An aspartate on a helix, with an alanine beside it and a serine one turn along, marks this site on a GntR family transcriptional regulator from Methanomicrobiales. The binder is a nanobody, numbered sequentially along its chain. All structures, gains, losses and ties described here are computed, not measured.

Target sequence, possibly a single domain: MKAYEHHEMLDAAIRLILEEGRITISVTGEEVSISLPRTRRLAEHLGIPHYYVLPHFAAMEKDGLIRRAERVGISTTSKGTDAIVSIIDQRYAGIFSERFPKKIIDLLREPPR

Starting nanobody: QVQLQESGGGLVQPGGSLRLSCAASGFTIGFHTMSWVRQAPGEGREWVSSITGRAGNIYYADSVKGRFTIARDNVKNTLYLLMDSLKSDDTAVYYCARENHFKPEYDSWGQGTQVTVSS

Backbone model:
Amino acid sequence: MKAYEHHEMLDAAIRLILEEGRITISVTGEEVSISLPRTRRLAEHLGIPHYYVLPHFAAMEKDGLIRRAERVGISTTSKGTDAIVSIIDQRYAGIFSERFPKKIIDLLREPPR
Amino acid sequence: QVQLQESGGGLVQPGGSLRLSCAASGFTIGFHTMSWVRQAPGEGREWVSSITGRAGNIYYADSVKGRFTIARDNVKNTLYLLMDSLKSDDTAVYYCARENHFKPEYDSWGQGTQVTVSS
């Protein structure tokens, strides 16, 4: 049984977004939020039982990185978006910009003033 | 290599102004909560001000509200602290710090810049 750190779980979510070539971004006022892959899909990607993913999502929610959104599922808070963008910038910048339109890149990389 | 470098400190008279700068390298400051923290001689570190990542929410300690302004320039990757109406109580070493995304702690610090308010 492997324990996952928050950054490892988010890194896996990013890799799955890149593999599927789809990202859903919600803008509400000034908040930018990223929809995370479904927990069953993420468990499949990681090669672990779905039951093991759920406590990590609960911990990320408790630590203010993600929240549940009715009918959308799980998405990032502003803090979670910052963490994901930081990981993308450090590890996946080239691939991310090849896979997604400039408009998406601009939304994710341009911080508010 | 994550680095933070403060500058702009100095000797100033009460009522004076200073602008502190913190140049960041190895990461993008606009995606992190960044803070100014100060330490007066013989005292612990005191949080002064923070600006959050993309949301850009700004917070101040009560002791500096209305006198200090935190700002950032994402093109220069630099954090600022504009200090007005300085008092002797503001004398301290001022540090720039980066908050960890995942734990309630700072994971990178500059070496600090001295601010001395004296007549």

The aspartate is target D82, and the binder's R54 and H101 both lie against it. Binder F31 rests on target V85, R109 and P111, binder H32 hydrogen-bonds to target S86, and binder F102 sits among target H6, H7, L10, L65 and A83. Each variant is compared with its parent, the best design so far.

## Variant 1: R54G

R54G, in CDR2, is disfavored by the calculation. The arginine lies along target D82, L108 and P112 and hydrogen-bonds to the backbone of L107, L108 and E110. Glycine has no side chain to span this surface, which may explain why the variant finds no reliable binding mode.

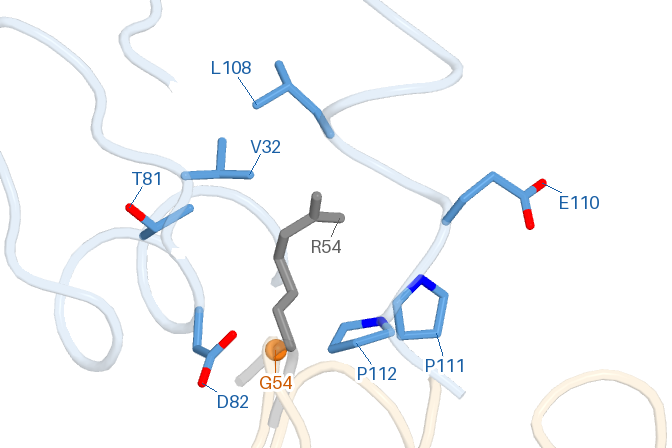
R54G overlaid on the parent's pose near target D82, L108 and P112, with the old side chain gray, the new residue orange and the target blue. These views use one predicted model apiece and draw its polar contacts as dashes; the text goes by what most predictions agree on, which may be fewer bonds.

## Variant 2: N100D+H101M

N100D+H101M, in CDR3, comes out ahead in the prediction and becomes the parent. Methionine covers target D82, A83 and S86 as histidine does, while binder position 100 makes no lasting contact in either form. Elsewhere, binder F31 gains target S86 and D89, and binder R54 gains target T81. Neither change can be credited alone.

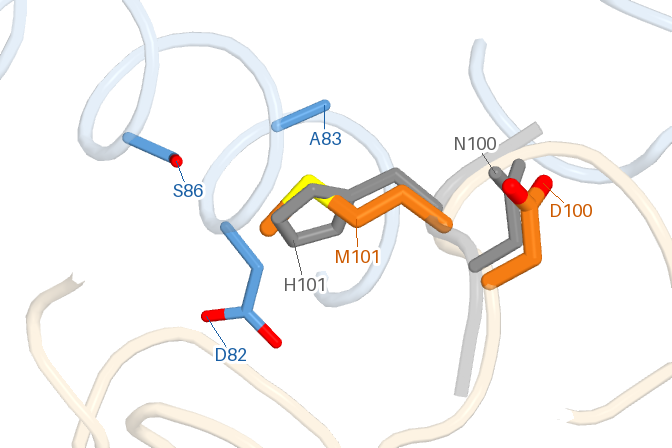
N100D+H101M, shown with target D82, A83 and S86.

## Variant 3: F31Q+G53E

With F31Q+G53E, in CDR1 and CDR2, predicted affinity falls sharply, and no convincing complex emerges. Glutamine replaces a ring that covers target V85, S86, D89 and R109. Glutamate adds a negative charge where glycine grazes target D82. Lost packing, repulsion or both could be responsible.

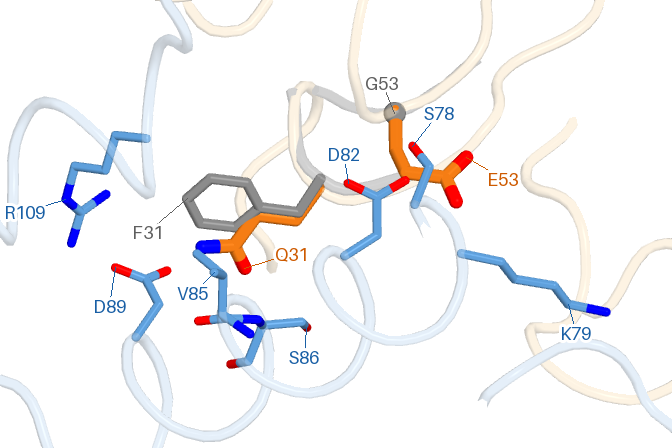
F31Q+G53E overlaid on the parent's pose, with target D82, V85, S86, D89 and R109.

## Variant 4: A55I

A55I, in CDR2, is superior by the score and is carried forward. Alanine only brushes target S78 and R113, whereas isoleucine rests against E30 and P111. The larger nonpolar group probably helps by reaching the proline ring and the carbon portion of the glutamate.

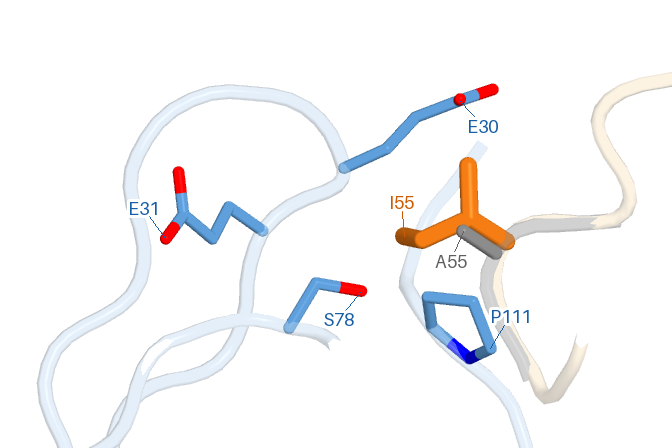
A55I beside target E30, S78 and P111.

## Variant 5: G26A+R54I

G26A+R54I, in CDR1 and CDR2, is expected to be a much weaker binder, and its placement is uncertain. In the parent, the backbone of binder G26 hydrogen-bonds to target Q90, while binder R54 forms a salt bridge with target D82 and bonds to the S78 backbone. Isoleucine's side chain can do neither, a plausible cause, although G26A may contribute.

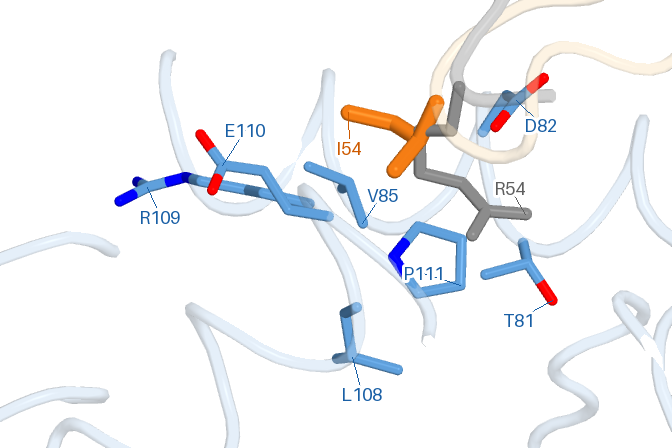
R54I among target T81, D82, V85 and P111.

## Variant 6: I55H+F102H

I55H+F102H, in CDR2 and CDR3, comes out far behind in the prediction, without a dependable pose. Both changes put a polar ring where hydrocarbon packs: binder I55 against target E30 and P111, and binder F102 in the patch around target L10, L65 and A83. That patch probably offers histidine little compensation for shedding water.

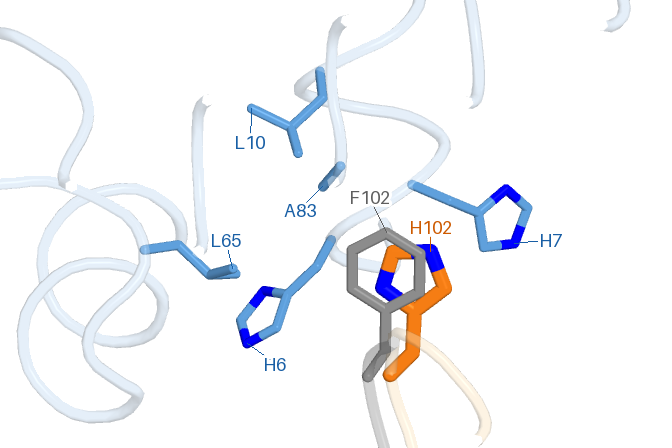
F102H overlaid on the parent's pose among target H6, H7, L10, L65 and A83.

## Variant 7: R54H

R54H, alone in CDR2, is strongly disfavored by the calculation and cannot be placed with confidence. Histidine is shorter than arginine and mostly neutral, so it seems unable to pair with target D82 while also reaching the S78 backbone.

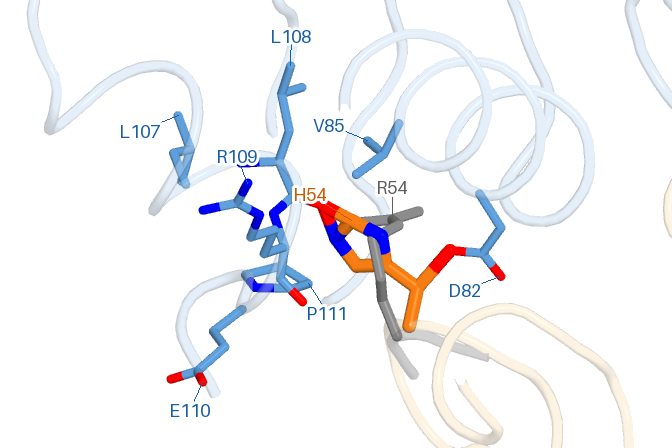
R54H near target D82, V85, L108 and P111.

## Variant 8: G30S

G30S, in CDR1, leaves predicted affinity about level, and the parent stays. Neither residue holds a steady contact with the target. Binder R54 gains a hydrogen bond to the backbone of target L108, without evident benefit.

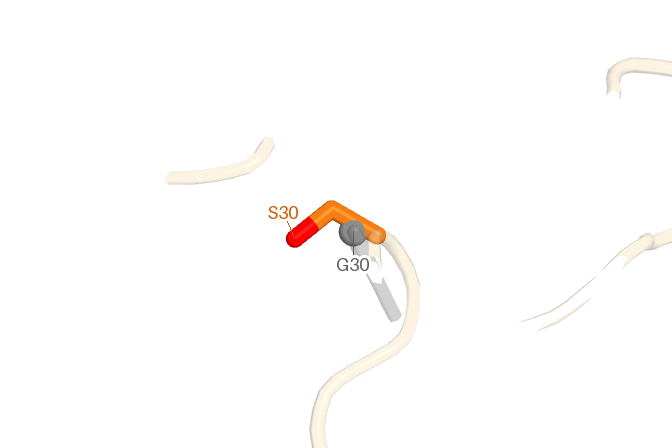
G30S, with no target residue close enough to draw.

## Variant 9: F27Y+T28Q

The CDR1 pair F27Y+T28Q is inferior by the score. Binder F27's glancing contact with target Q90 disappears, as does binder T28's hydrogen bond to target D89. The binder's G26, F31 and H32 also lose contacts, suggesting that the loop shifts. New bonds from CDR3 to target K79 apparently fail to compensate.

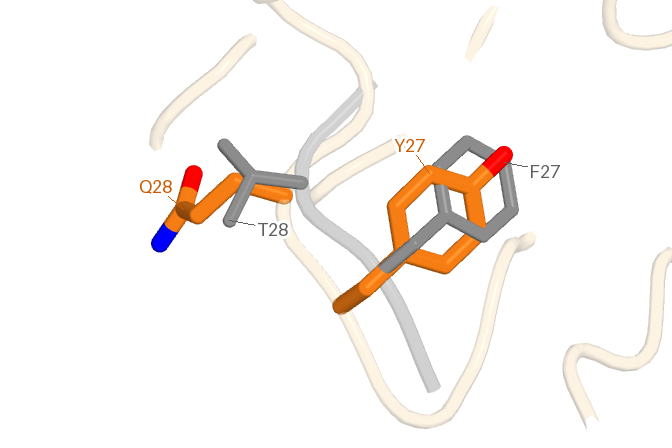
F27Y+T28Q, with the parent overlaid on the new pose and no target residue near enough to draw.

## Variant 10: F27Y+R54M

Predicted affinity falls steeply with F27Y+R54M, in CDR1 and CDR2, and the binding mode is unresolved. Methionine keeps much of arginine's length but cannot form the salt bridge to target D82. Tyrosine adds a hydroxyl to a ring that skims target Q90, and its share of the loss is unknown.

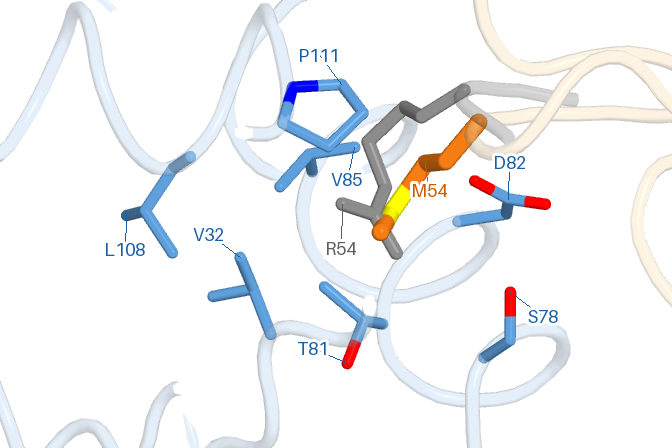
R54M overlaid on the parent's pose near target S78, T81, D82 and P111.

## Variant 11: M101S

M101S, in CDR3, is expected to bind more weakly. Methionine spans target D82, A83 and S86, but serine reaches only A83, and binder I55 loses target E30. Covering the helix appears to matter more than the contacts gained with target K79 and I87.

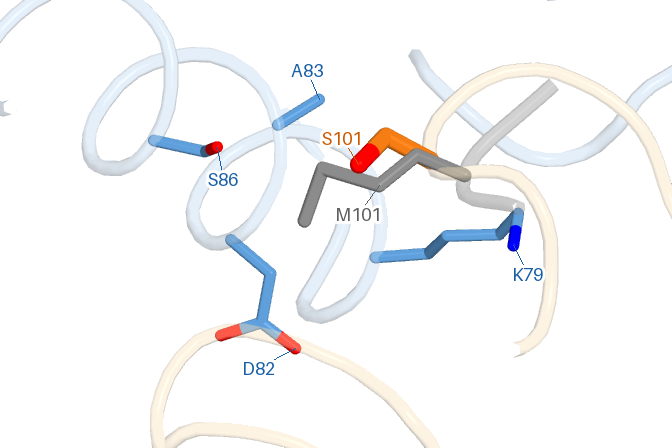
M101S facing target K79, D82, A83 and S86.

## Variant 12: G53D+I55L

G53D+I55L, within CDR2, is far inferior by the score and yields no trustworthy pose. Aspartate brings bulk and like charge close to target D82, while leucine moves the branch of the side chain that meets E30 and P111. Crowding or repulsion is plausible, but the changes are not separated.

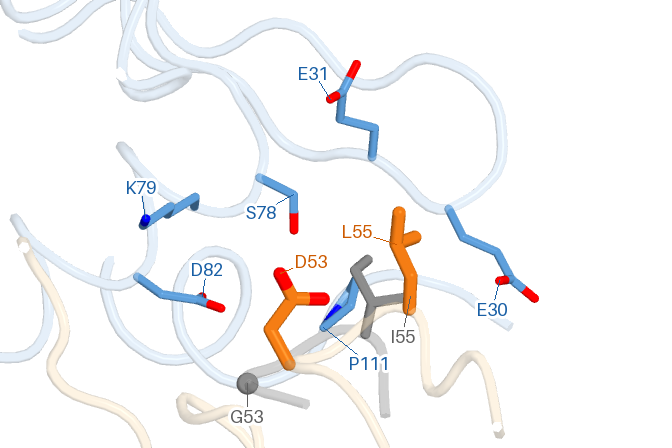
G53D+I55L, shown with target E30, K79, D82 and P111.

## Variant 13: I55H

I55H, alone in CDR2, comes out behind in the prediction. Histidine keeps target P111 and hydrogen-bonds to S78 but gives up E30, apparently a poor trade. The loss is milder than with I55H+F102H, implying that F102H adds its own penalty there.

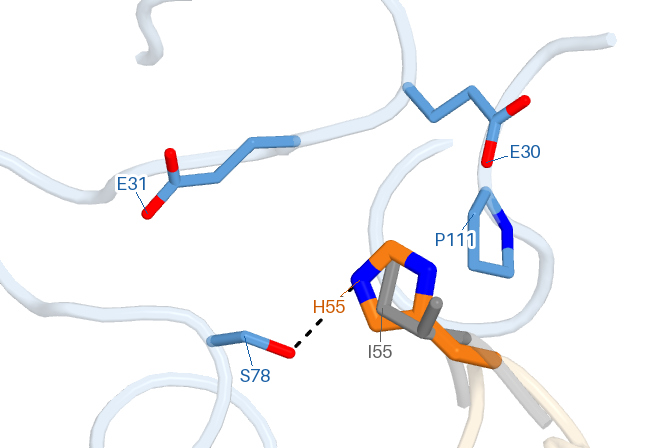
I55H beside target E30, S78 and P111.

## Variant 14: G53Y+I55R

The calculation heavily disfavors G53Y+I55R, in CDR2, and settles on no clear arrangement. Tyrosine may be too large for the space beside target D82, and arginine puts a charge where isoleucine lies against E30 and P111.

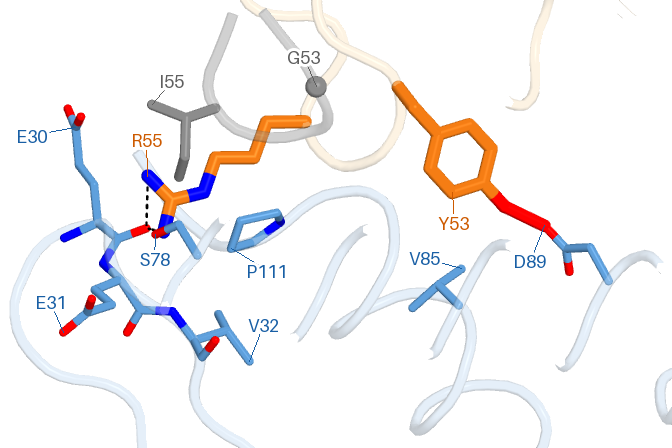
G53Y+I55R, shown with target E30, S78, V85 and P111.

## Variant 15: I55R

With I55R as the only change in CDR2, predicted affinity falls. Arginine forms a salt bridge with target E30 but loses isoleucine's packing, including that on P111. An ion pair that competes with water may not repay this loss. The larger drop with G53Y+I55R points to an added cost from tyrosine.

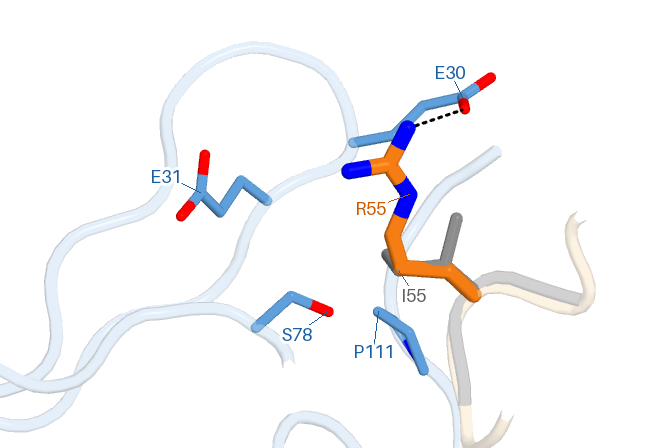
I55R near target E30, E31 and P111.

## Variant 16: I55M+M101H

I55M+M101H, in CDR2 and CDR3, is expected to be a stronger binder and is kept. Binder M55 retains target E30 and P111, and the restored binder H101 retains target D82, A83 and S86. Binder R54 gains a bond to the target L108 backbone, but so it does with G30S and I55R. The contacts therefore do not explain the gain, and neither change is isolated.

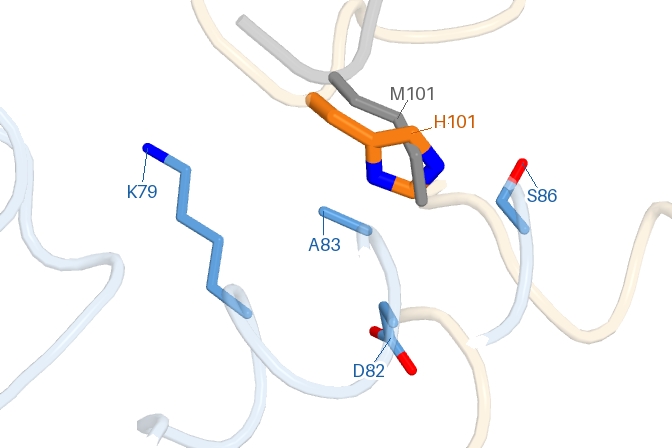
M101H facing target K79, D82, A83 and S86.

## What the target asks of a binder

Variant 16 is the best design overall. It differs from the start by A55M+N100D, comes out far ahead of it in the prediction, and has a confidently modelled interface.

Final nanobody: QVQLQESGGGLVQPGGSLRLSCAASGFTIGFHTMSWVRQAPGEGREWVSSITGRMGNIYYADSVKGRFTIARDNVKNTLYLLMDSLKSDDTAVYYCAREDHFKPEYDSWGQGTQVTVSS

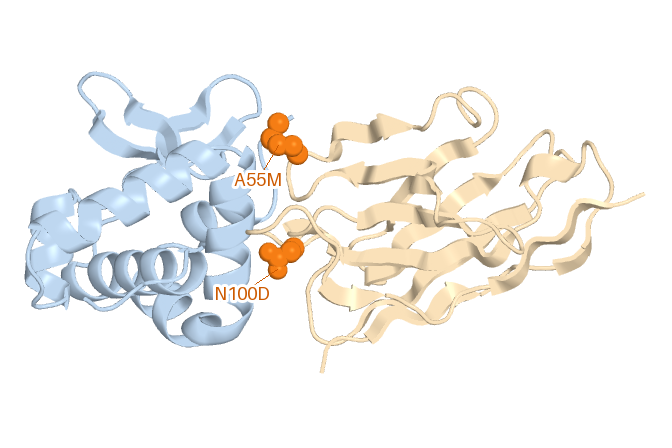
The final complex, with the target pale blue, the binder pale orange and side chains that differ from the start as orange spheres.

The predictions favor arginine at binder position 54, long enough to reach the target's backbone and charged to pair with its D82. At binder position 55 they favor a sizeable nonpolar side chain, isoleucine or methionine, against target E30 and P111. Binder position 101 suits histidine or methionine, which span target D82, A83 and S86, and position 102 suits phenylalanine in the patch around target L10 and L65. In CDR1, the binder's G26, T28, F31 and H32 hold the target helix from V85 to Q90, though none is tested alone.

The calculations disfavor replacing binder R54, shrinking position 101 to serine, or trading packing at 55 for a polar bond. Binder G53 also seems best kept, since every variant with an acidic or bulky residue there falls far behind in the prediction, although each carries a second change.